Target: Effector-binding domain-containing protein, from Pseudomonadota

Target sequence: MDIKTTDPLTVLSAERRITLGEVATASAELCPAIEQEAQQHGMAISGPWIFVSHGLPQDACTAFRIEFCLPVSASGPYQGDFTLKTLAPMLCAAKQHIGPLRTLFSEGYGPLLQAITDAGHDFSGESREVYRRWHGPDAADNQIEIQFGLQR

Starting nanobody (VHH), numbered sequentially along the chain: QVQLVESGGGSVQAGGSLRLSCAASGVTSSILQIGWFRQAPGKQREFVAAISIYFGIIYYADSVKGRFTITRDNAKNTMYLQMDSLKPEDTAVYYCNADSFDPSYILNQYWGQGTQVTVSS

The predicted pose of the binder on its target:
Amino acid sequence: MDIKTTDPLTVLSAERRITLGEVATASAELCPAIEQEAQQHGMAISGPWIFVSHGLPQDACTAFRIEFCLPVSASGPYQGDFTLKTLAPMLCAAKQHIGPLRTLFSEGYGPLLQAITDAGHDFSGESREVYRRWHGPDAADNQIEIQFGLQR
Amino acid sequence: QVQLVESGGGSVQAGGSLRLSCAASGVTSSILQIGWFRQAPGKQREFVAAISIYFGIIYYADSVKGRFTITRDNAKNTMYLQMDSLKPEDTAVYYCNADSFDPSYILNQYWGQGTQVTVSS
Repeated sequence: MDIKTTDPLTVLSAERRITLGEVATASAELCPAIEQEAQQHGMAISGPWIFVSHGLPQDACTAFRIEFCLPVSASGPYQGDFTLKTLAPMLCAAKQHIGPLRTLFSEGYGPLLQAITDAGHDFSGESREVYRRWHGPDAADNQIEIQFGLQR
Repeated sequence: QVQLVESGGGSVQAGGSLRLSCAASGVTSSILQIGWFRQAPGKQREFVAAISIYFGIIYYADSVKGRFTITRDNAKNTMYLQMDSLKPEDTAVYYCNADSFDPSYILNQYWGQGTQVTVSS
């Protein structure tokens, strides 16, 4: 578990209110569309995908806010189908998950959430997944950084 | 809490088929991923197959791809593992496993009691 404050980032983003069970379908539609929009507007992709959750639910049926954020280098106003904004700094507890997606909860989320609770921190309600390395769902060398926002 | 109960194990000759069931009860809406592990005598427990609800993805171990099919019946809260073209190497106790969150944001792993599968030459 690593306690840190994230850097601010310029992102091209889309927001949805969906359930956990709908995230895969939404990202499969939105992520290619956001990348295409960035390319069409001359925005250089400057970092990995960041999925930002607000009020991450404890079940697959509760709707929550999620943002699909693509870090970009942008120099000028944007008019289009998505939102160009600054993703704010977040005080967080973070853990790197090295492995396939199937172990993300048991080896990533589980140990991180237990460590936060054991340390006596309070959650802010924001959490993020940063896809630092991605070679498909089964790849043993995927690197996904899990970040849970903390209250001061 | 989540409870998992396996059924459908048994003995079959090589090349045969079996279908395992895992019935889930309790707070089943909290399940993020559900699947199967197996353990042969004298070996480590190994992953077989899983359904991720969060990612909408089905995973298979390389040793079972093309032979095993995992499915889920949401109305019955039951997961199935269809095992075709069975080999003696598939002989093991098969365990149903689920990952879920509780209201305190603790990730819990649940295991069934196991069901024996025996494949004879």

All structures and effects on binding described here are computed predictions, and none has been tested by experiment.

## Trial 1: Tyr59Lys/Asp102Asn

The double mutation Tyr59Lys/Asp102Asn, in CDR2 and CDR3, scores far below the starting nanobody, which remains the parent sequence. Binder Tyr59 lies against target Leu101 and Arg102, while Asp102 only grazes target Gln58. The variant cannot be placed reliably on the target. Trading an aromatic ring for a positive charge beside an arginine is a plausible cause, although the two mutations are not tested separately.

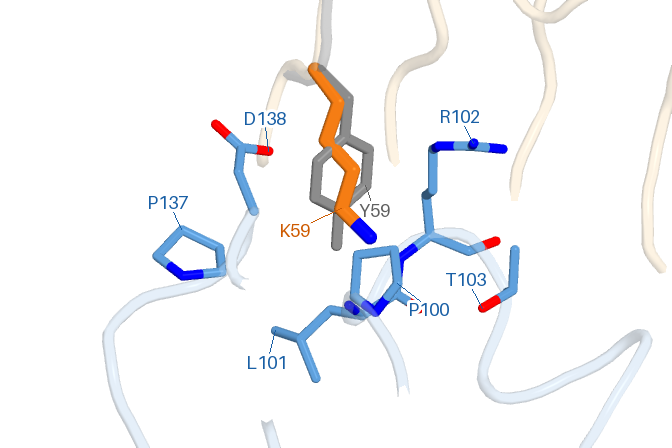
Tyr59Lys laid onto the parent's pose, with the old side chain in gray, the new one in orange and target residues, including Leu101 and Arg102, in blue. Each close-up shows one of several predicted models, with close polar atoms joined by dashes; the text counts only contacts that most of the models share.

## Trial 2: Tyr54Ile

Tyr54Ile in CDR2 leaves predicted affinity about the same and is not kept. The tyrosine contacts target Leu20 and Phe105 and hydrogen-bonds to target Glu129. Isoleucine keeps the first two contacts and loses Glu129, but reaches target Asp59 and Ala60 and forms a backbone hydrogen bond with target Gly21. Binder Ser29 and Tyr105 lose their hydrogen bonds, so gains and losses may cancel.

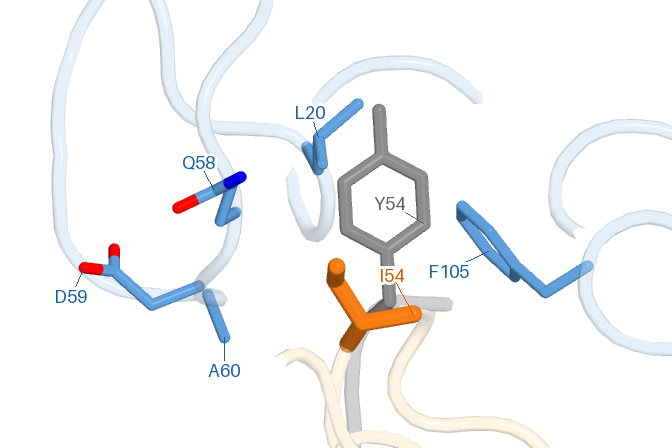
Tyr54Ile near target Leu20, Asp59, Ala60 and Phe105, with the parent laid onto the new pose.

## Trial 3: Leu32Arg

Leu32Arg in CDR1 is expected to reduce affinity sharply and is dropped. The leucine rests on target Phe105, whereas the arginine variant has no dependable bound model. A long, charged side chain probably suits this nonpolar contact poorly.

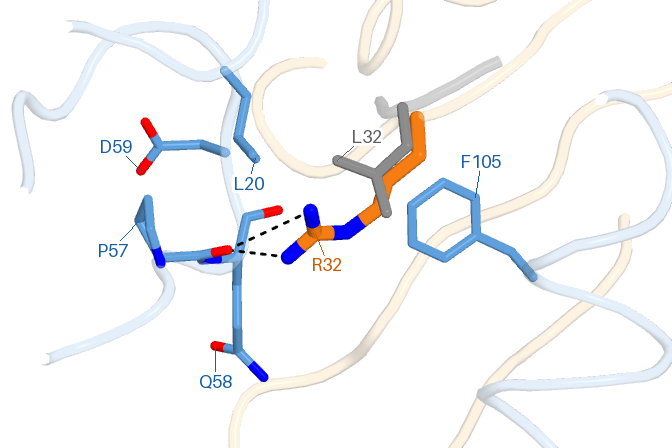
Leu32Arg with target Leu20, Gln58 and Phe105.

## Trial 4: Phe101Gln

With Phe101Gln in CDR3, the nanobody is predicted to bind much more weakly, so the parent sequence stands. The ring contacts target Gln58, Tyr109 and Leu113, and without it the binder's position becomes uncertain. A polar amide seems a poor substitute for hydrophobic surface here.

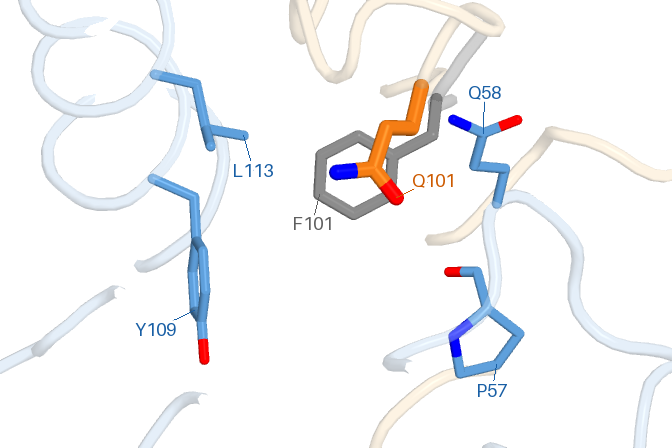
Phe101Gln beside target Pro57, Gln58, Tyr109 and Leu113.

## Trial 5: Asp99Ser/Phe101Lys

Asp99Ser/Phe101Lys, both in CDR3, scores far below the parent sequence and is discarded. Binder Asp99 only brushes target Phe105 and Ser106, so Phe101 has more packing to lose. No reliable complex emerges. The result fits a need for a hydrophobic residue at binder position 101, though the serine may contribute.

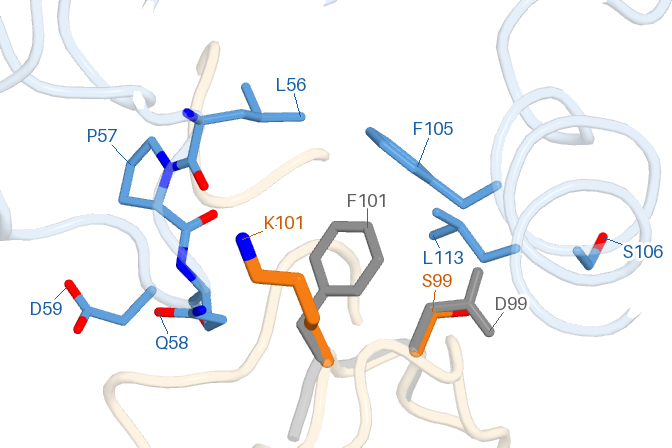
Asp99Ser/Phe101Lys laid onto the parent's pose, near target Gln58, Phe105, Ser106 and Leu113.

## Trial 6: Ile53Thr/Phe101Leu

Ile53Thr/Phe101Leu, in CDR2 and CDR3, scores about level with the parent sequence, which is retained. Threonine touches target Ala60 as isoleucine does. Leucine keeps the contact with target Gln58 but loses Tyr109 and Leu113. Set beside the glutamine and lysine variants, this suggests that nonpolar character matters more than an aromatic ring at binder position 101.

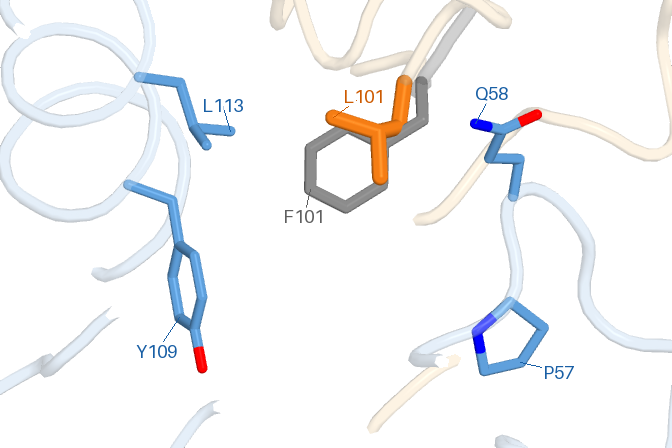
Phe101Leu with target Pro57, Gln58, Tyr109 and Leu113.

## Trial 7: Phe55Asn

The CDR2 mutation Phe55Asn is expected to reduce affinity and is not adopted. Phenylalanine sits against target Leu101 and Leu104, a hydrophobic pair that a small polar side chain is unlikely to cover well. The variant's placement is too uncertain to assign new contacts.

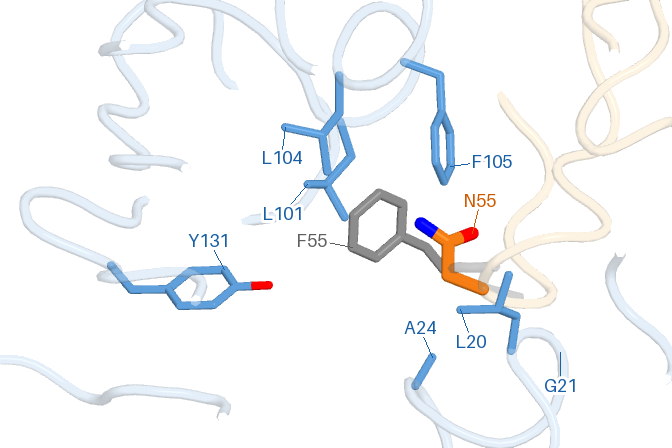
Phe55Asn near target Leu101, Leu104, Phe105 and Tyr131.

## Trial 8: Tyr105Thr

Tyr105Thr in CDR3 is predicted to bind more tightly and becomes the parent sequence. The tyrosine contacts target Gln58 and Phe123 and hydrogen-bonds to the backbone of target Leu56, while threonine makes no lasting contact.

Elsewhere, binder Tyr54 gains target Val23, and binder Phe55 and Asp99 both gain target Phe105. Binder Phe101 and Ile106 lose target Leu113 and Thr117, respectively. The local contacts do not explain the improvement, but the smaller residue may let the binder settle more closely around target Phe105.

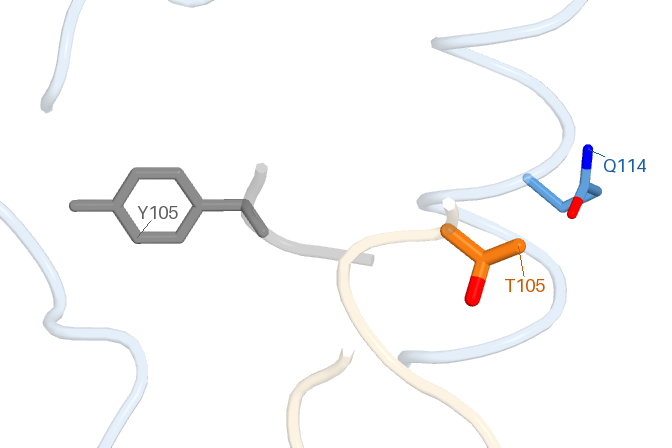
Tyr105Thr near target Gln114, with the previous parent laid onto the new pose.

## Trial 9: Ser29Ala/Tyr54Arg

Ser29Ala/Tyr54Arg, in CDR1 and CDR2, scores below the parent sequence and is set aside. Alanine preserves the backbone hydrogen bond to target Ala60 and adds contact with target Asp59. Arginine keeps target Val23 and Phe105, loses Leu20, and replaces the hydrogen bond to Glu129 with a salt bridge. These contacts look reasonable and do not account for the decline.

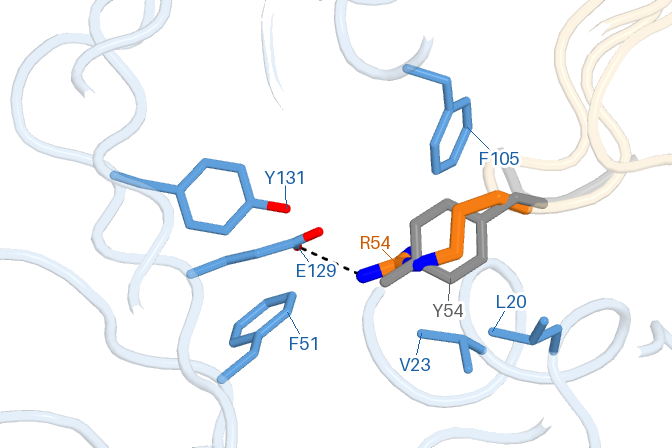
Tyr54Arg among target Leu20, Val23, Phe105 and Glu129.

## Trial 10: Tyr59Arg/Phe101Leu

A large loss of affinity is expected from Tyr59Arg/Phe101Leu, and the parent sequence is unchanged. In the parent, binder Tyr59 contacts target Leu101 and Arg102, and binder Phe101 now meets target Leu20, Pro57, Gln58 and Asp59. The variant finds no well-defined position. Leucine was tolerated in trial 6, albeit in a different parent, so suspicion again falls on a positive charge near target Arg102.

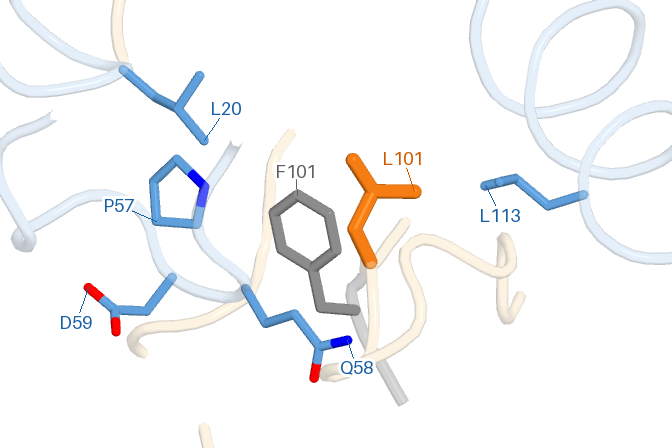
Phe101Leu laid onto the parent's pose, beside target Leu20, Pro57, Gln58 and Asp59.

## Trial 11: Tyr54Arg/Gly56Asn

The CDR2 pair Tyr54Arg/Gly56Asn is expected to enhance affinity greatly, and both mutations are carried forward. Arginine again gives up target Leu20, lies along Val23 and Phe105, and forms a salt bridge where tyrosine hydrogen-bonds to Glu129. Its aliphatic stem and charged tip suit a nonpolar patch beside an acid.

Binder Gly56 only skims target Ala24, and asparagine adds just a light touch on target Thr25. Since the same arginine accompanies a loss in trial 9, the partner mutations seem to matter. Asn56 may favor a useful loop shape, or Ala29 may be costly.

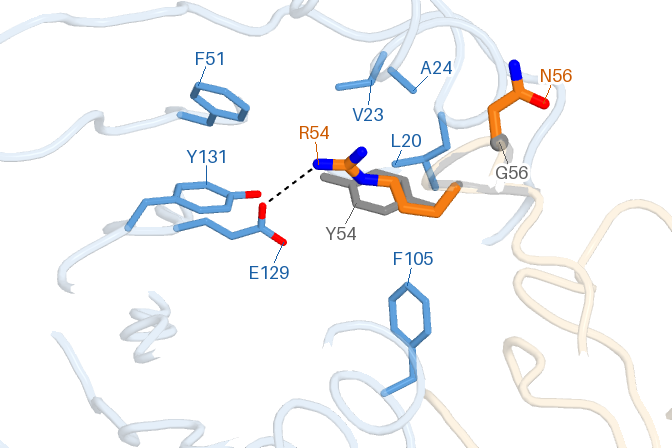
Tyr54Arg/Gly56Asn with target Val23, Ala24, Phe105 and Glu129.

## Trial 12: Ser30Thr/Phe55Leu

Ser30Thr/Phe55Leu, in CDR1 and CDR2, scores far below the parent sequence and is dropped. Threonine firms up a marginal contact with target Asp59, but leucine reaches only target Leu101, where phenylalanine also covers Leu104 and Phe105. The binder shifts, losing the salt bridge to target Glu129 and the hydrogen bond to target Ala60. A new salt bridge from binder Lys65 to target Asp138 apparently does not compensate. Either mutation could drive the shift.

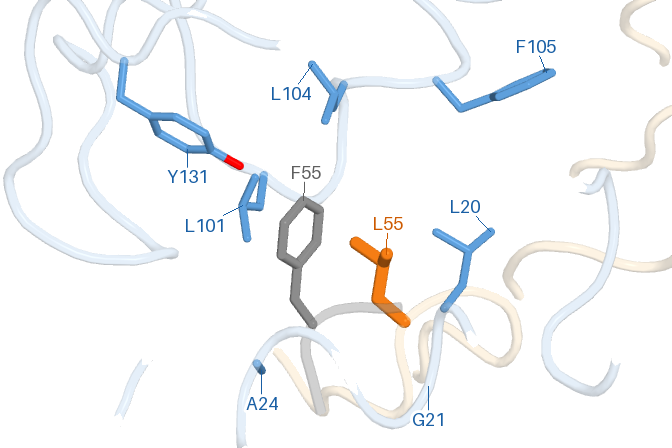
Phe55Leu near target Leu101, Leu104 and Phe105.

## Trial 13: Ser100Ala/Thr105Phe

The CDR3 variant Ser100Ala/Thr105Phe scores above the parent sequence and replaces it. Neither serine nor alanine at position 100 holds a contact with the target. Threonine only grazes target Gln114, whereas the new phenylalanine nestles among target Leu56, Gln58, Leu113, Phe123 and Phe148. Binder Ile106 trades target Leu113 for Gln114 and Thr117, and binder Phe101 loses target Leu20 and Asp59.

Filling this largely hydrophobic pocket is the likely benefit, although it is not isolated from Ser100Ala. Aromatic bulk alone is an incomplete explanation, because removing tyrosine here also helped. The ring may fit better without a hydroxyl.

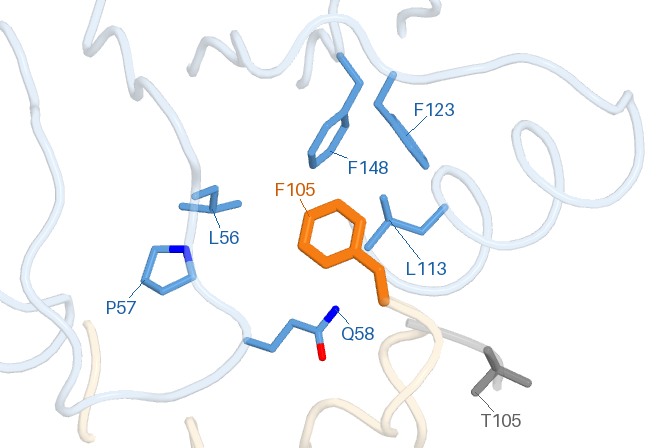
Thr105Phe among target Leu56, Leu113, Phe123 and Phe148, with the previous parent laid onto the new pose.

## Trial 14: Ser29Val/Ile106Val

Ser29Val/Ile106Val, in CDR1 and CDR3, is predicted to bind more weakly and is not kept. Binder Val29 retains the backbone hydrogen bond to target Ala60 and adds contacts with target Asp59 and Cys61. The shorter side chain at 106 loses target Thr117 and scarcely reaches Gln114. That lost packing may be responsible, though both trials that replace binder Ser29 score lower.

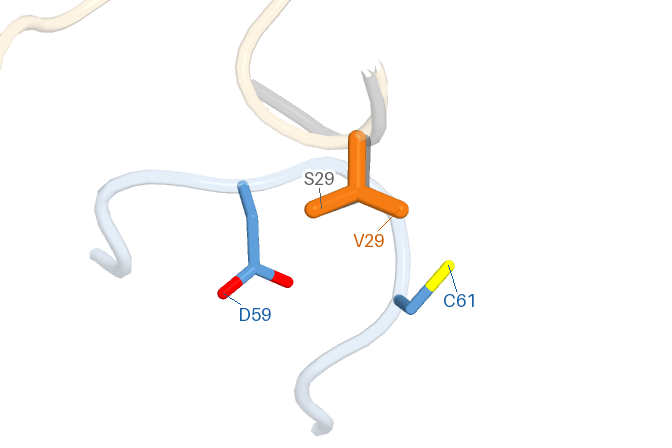
Ser29Val beside target Asp59 and Cys61.

## Trial 15: Arg54Tyr/Asp99Glu

Arg54Tyr/Asp99Glu is expected to reduce affinity substantially, so the parent sequence stays. Tyrosine exchanges target Val23 for Leu20 and turns the salt bridge with target Glu129 back into a hydrogen bond. Glutamate loosens the contact that aspartate makes with target Phe105, and binder Phe55 loses that ring too. This is consistent with a preference for arginine at 54, but the glutamate could share the cost.

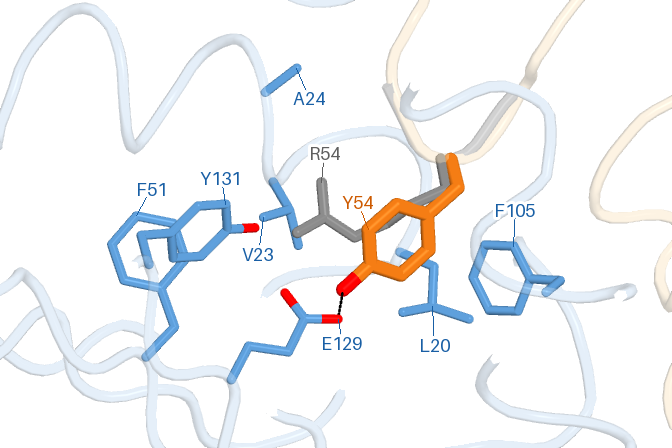
Arg54Tyr with target Leu20, Val23, Phe105 and Glu129.

## Trial 16: Phe55Thr

Phe55Thr scores far below the parent sequence and is rejected. Threonine contacts only target Ala24, leaving the Leu101, Leu104 and Phe105 patch that the ring covers. Binder Arg54 also loses target Val23, and binder Asp99 loses target Phe105. Together with the asparagine and leucine variants, this suggests that position 55 needs both size and hydrophobicity.

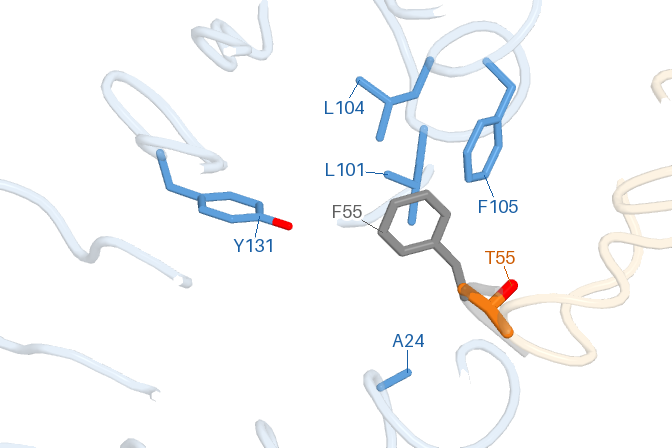
Phe55Thr near target Ala24, Leu101, Leu104 and Phe105.

## Trial 17: Ile106Lys

Predicted affinity is essentially unchanged by Ile106Lys, which is not carried forward. Both side chains lie against target Gln114 and Thr117. The methylenes of lysine can probably stand in for isoleucine on this fairly polar surface while its charge stays in solvent.

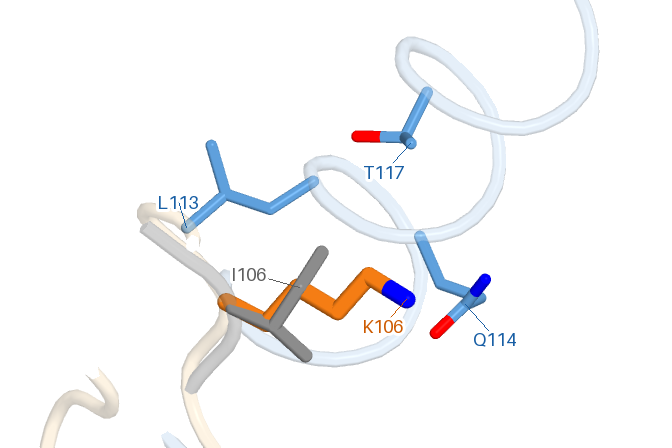
Ile106Lys beside target Leu113, Gln114 and Thr117.

## Trial 18: Ile31Leu

Ile31Leu in CDR1 is predicted to bind more weakly, and the parent sequence is retained. Either residue makes only glancing contact with target Ala60, and binder Arg54 gains target Leu20. The contacts do not explain the loss, which might reflect a change in loop shape.

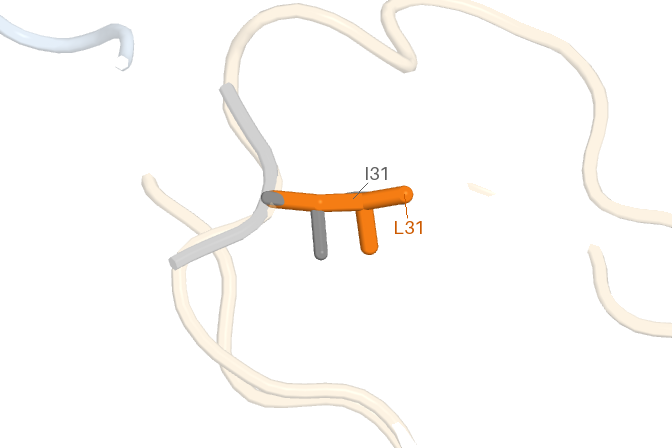
Ile31Leu, with no target residue close enough to be drawn.

## The best design

The best design comes from trial 13. It carries Tyr54Arg/Gly56Asn/Ser100Ala/Tyr105Phe relative to the starting nanobody and scores far above it, with a confidently modeled interface.

Final sequence: QVQLVESGGGSVQAGGSLRLSCAASGVTSSILQIGWFRQAPGKQREFVAAISIRFNIIYYADSVKGRFTITRDNAKNTMYLQMDSLKPEDTAVYYCNADAFDPSFILNQYWGQGTQVTVSS

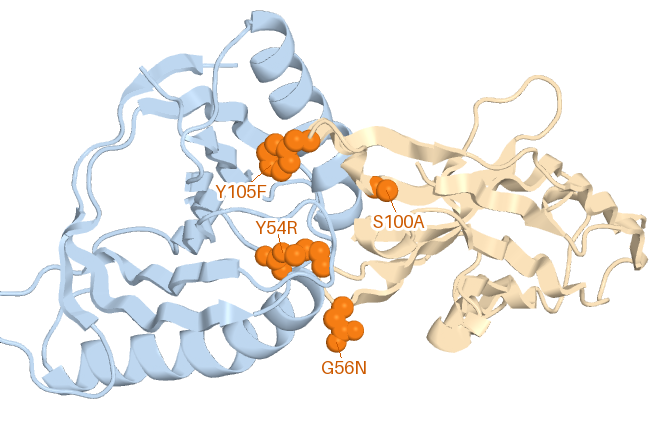
The whole final complex, with the target in pale blue, the binder in pale orange and the side chains that differ from the start as orange spheres.

## What this target wants from a binder

The predictions favor hydrophobic cover for target Leu101, Leu104 and Phe105, supplied by binder Leu32, Phe55 and Tyr59. Next to this patch, they favor binder Arg54 pairing with target Glu129, at least when Asn56 accompanies it. In CDR3, they favor a nonpolar residue at 101 and a phenylalanine at 105, tested together with Ala100, that enters the pocket lined by target Leu56, Leu113, Phe123 and Phe148. Binder position 106 appears to need reach, with isoleucine and lysine serving about equally. Ser29, whose backbone bonds to target Ala60, and Ile31 are best retained in CDR1.

On the binder, the predictions disfavor arginine at 32, smaller or polar residues at 55, and polar or charged residues at 101. A positive charge at 59, beside target Arg102, also looks unfavorable, although that evidence comes only from double mutations.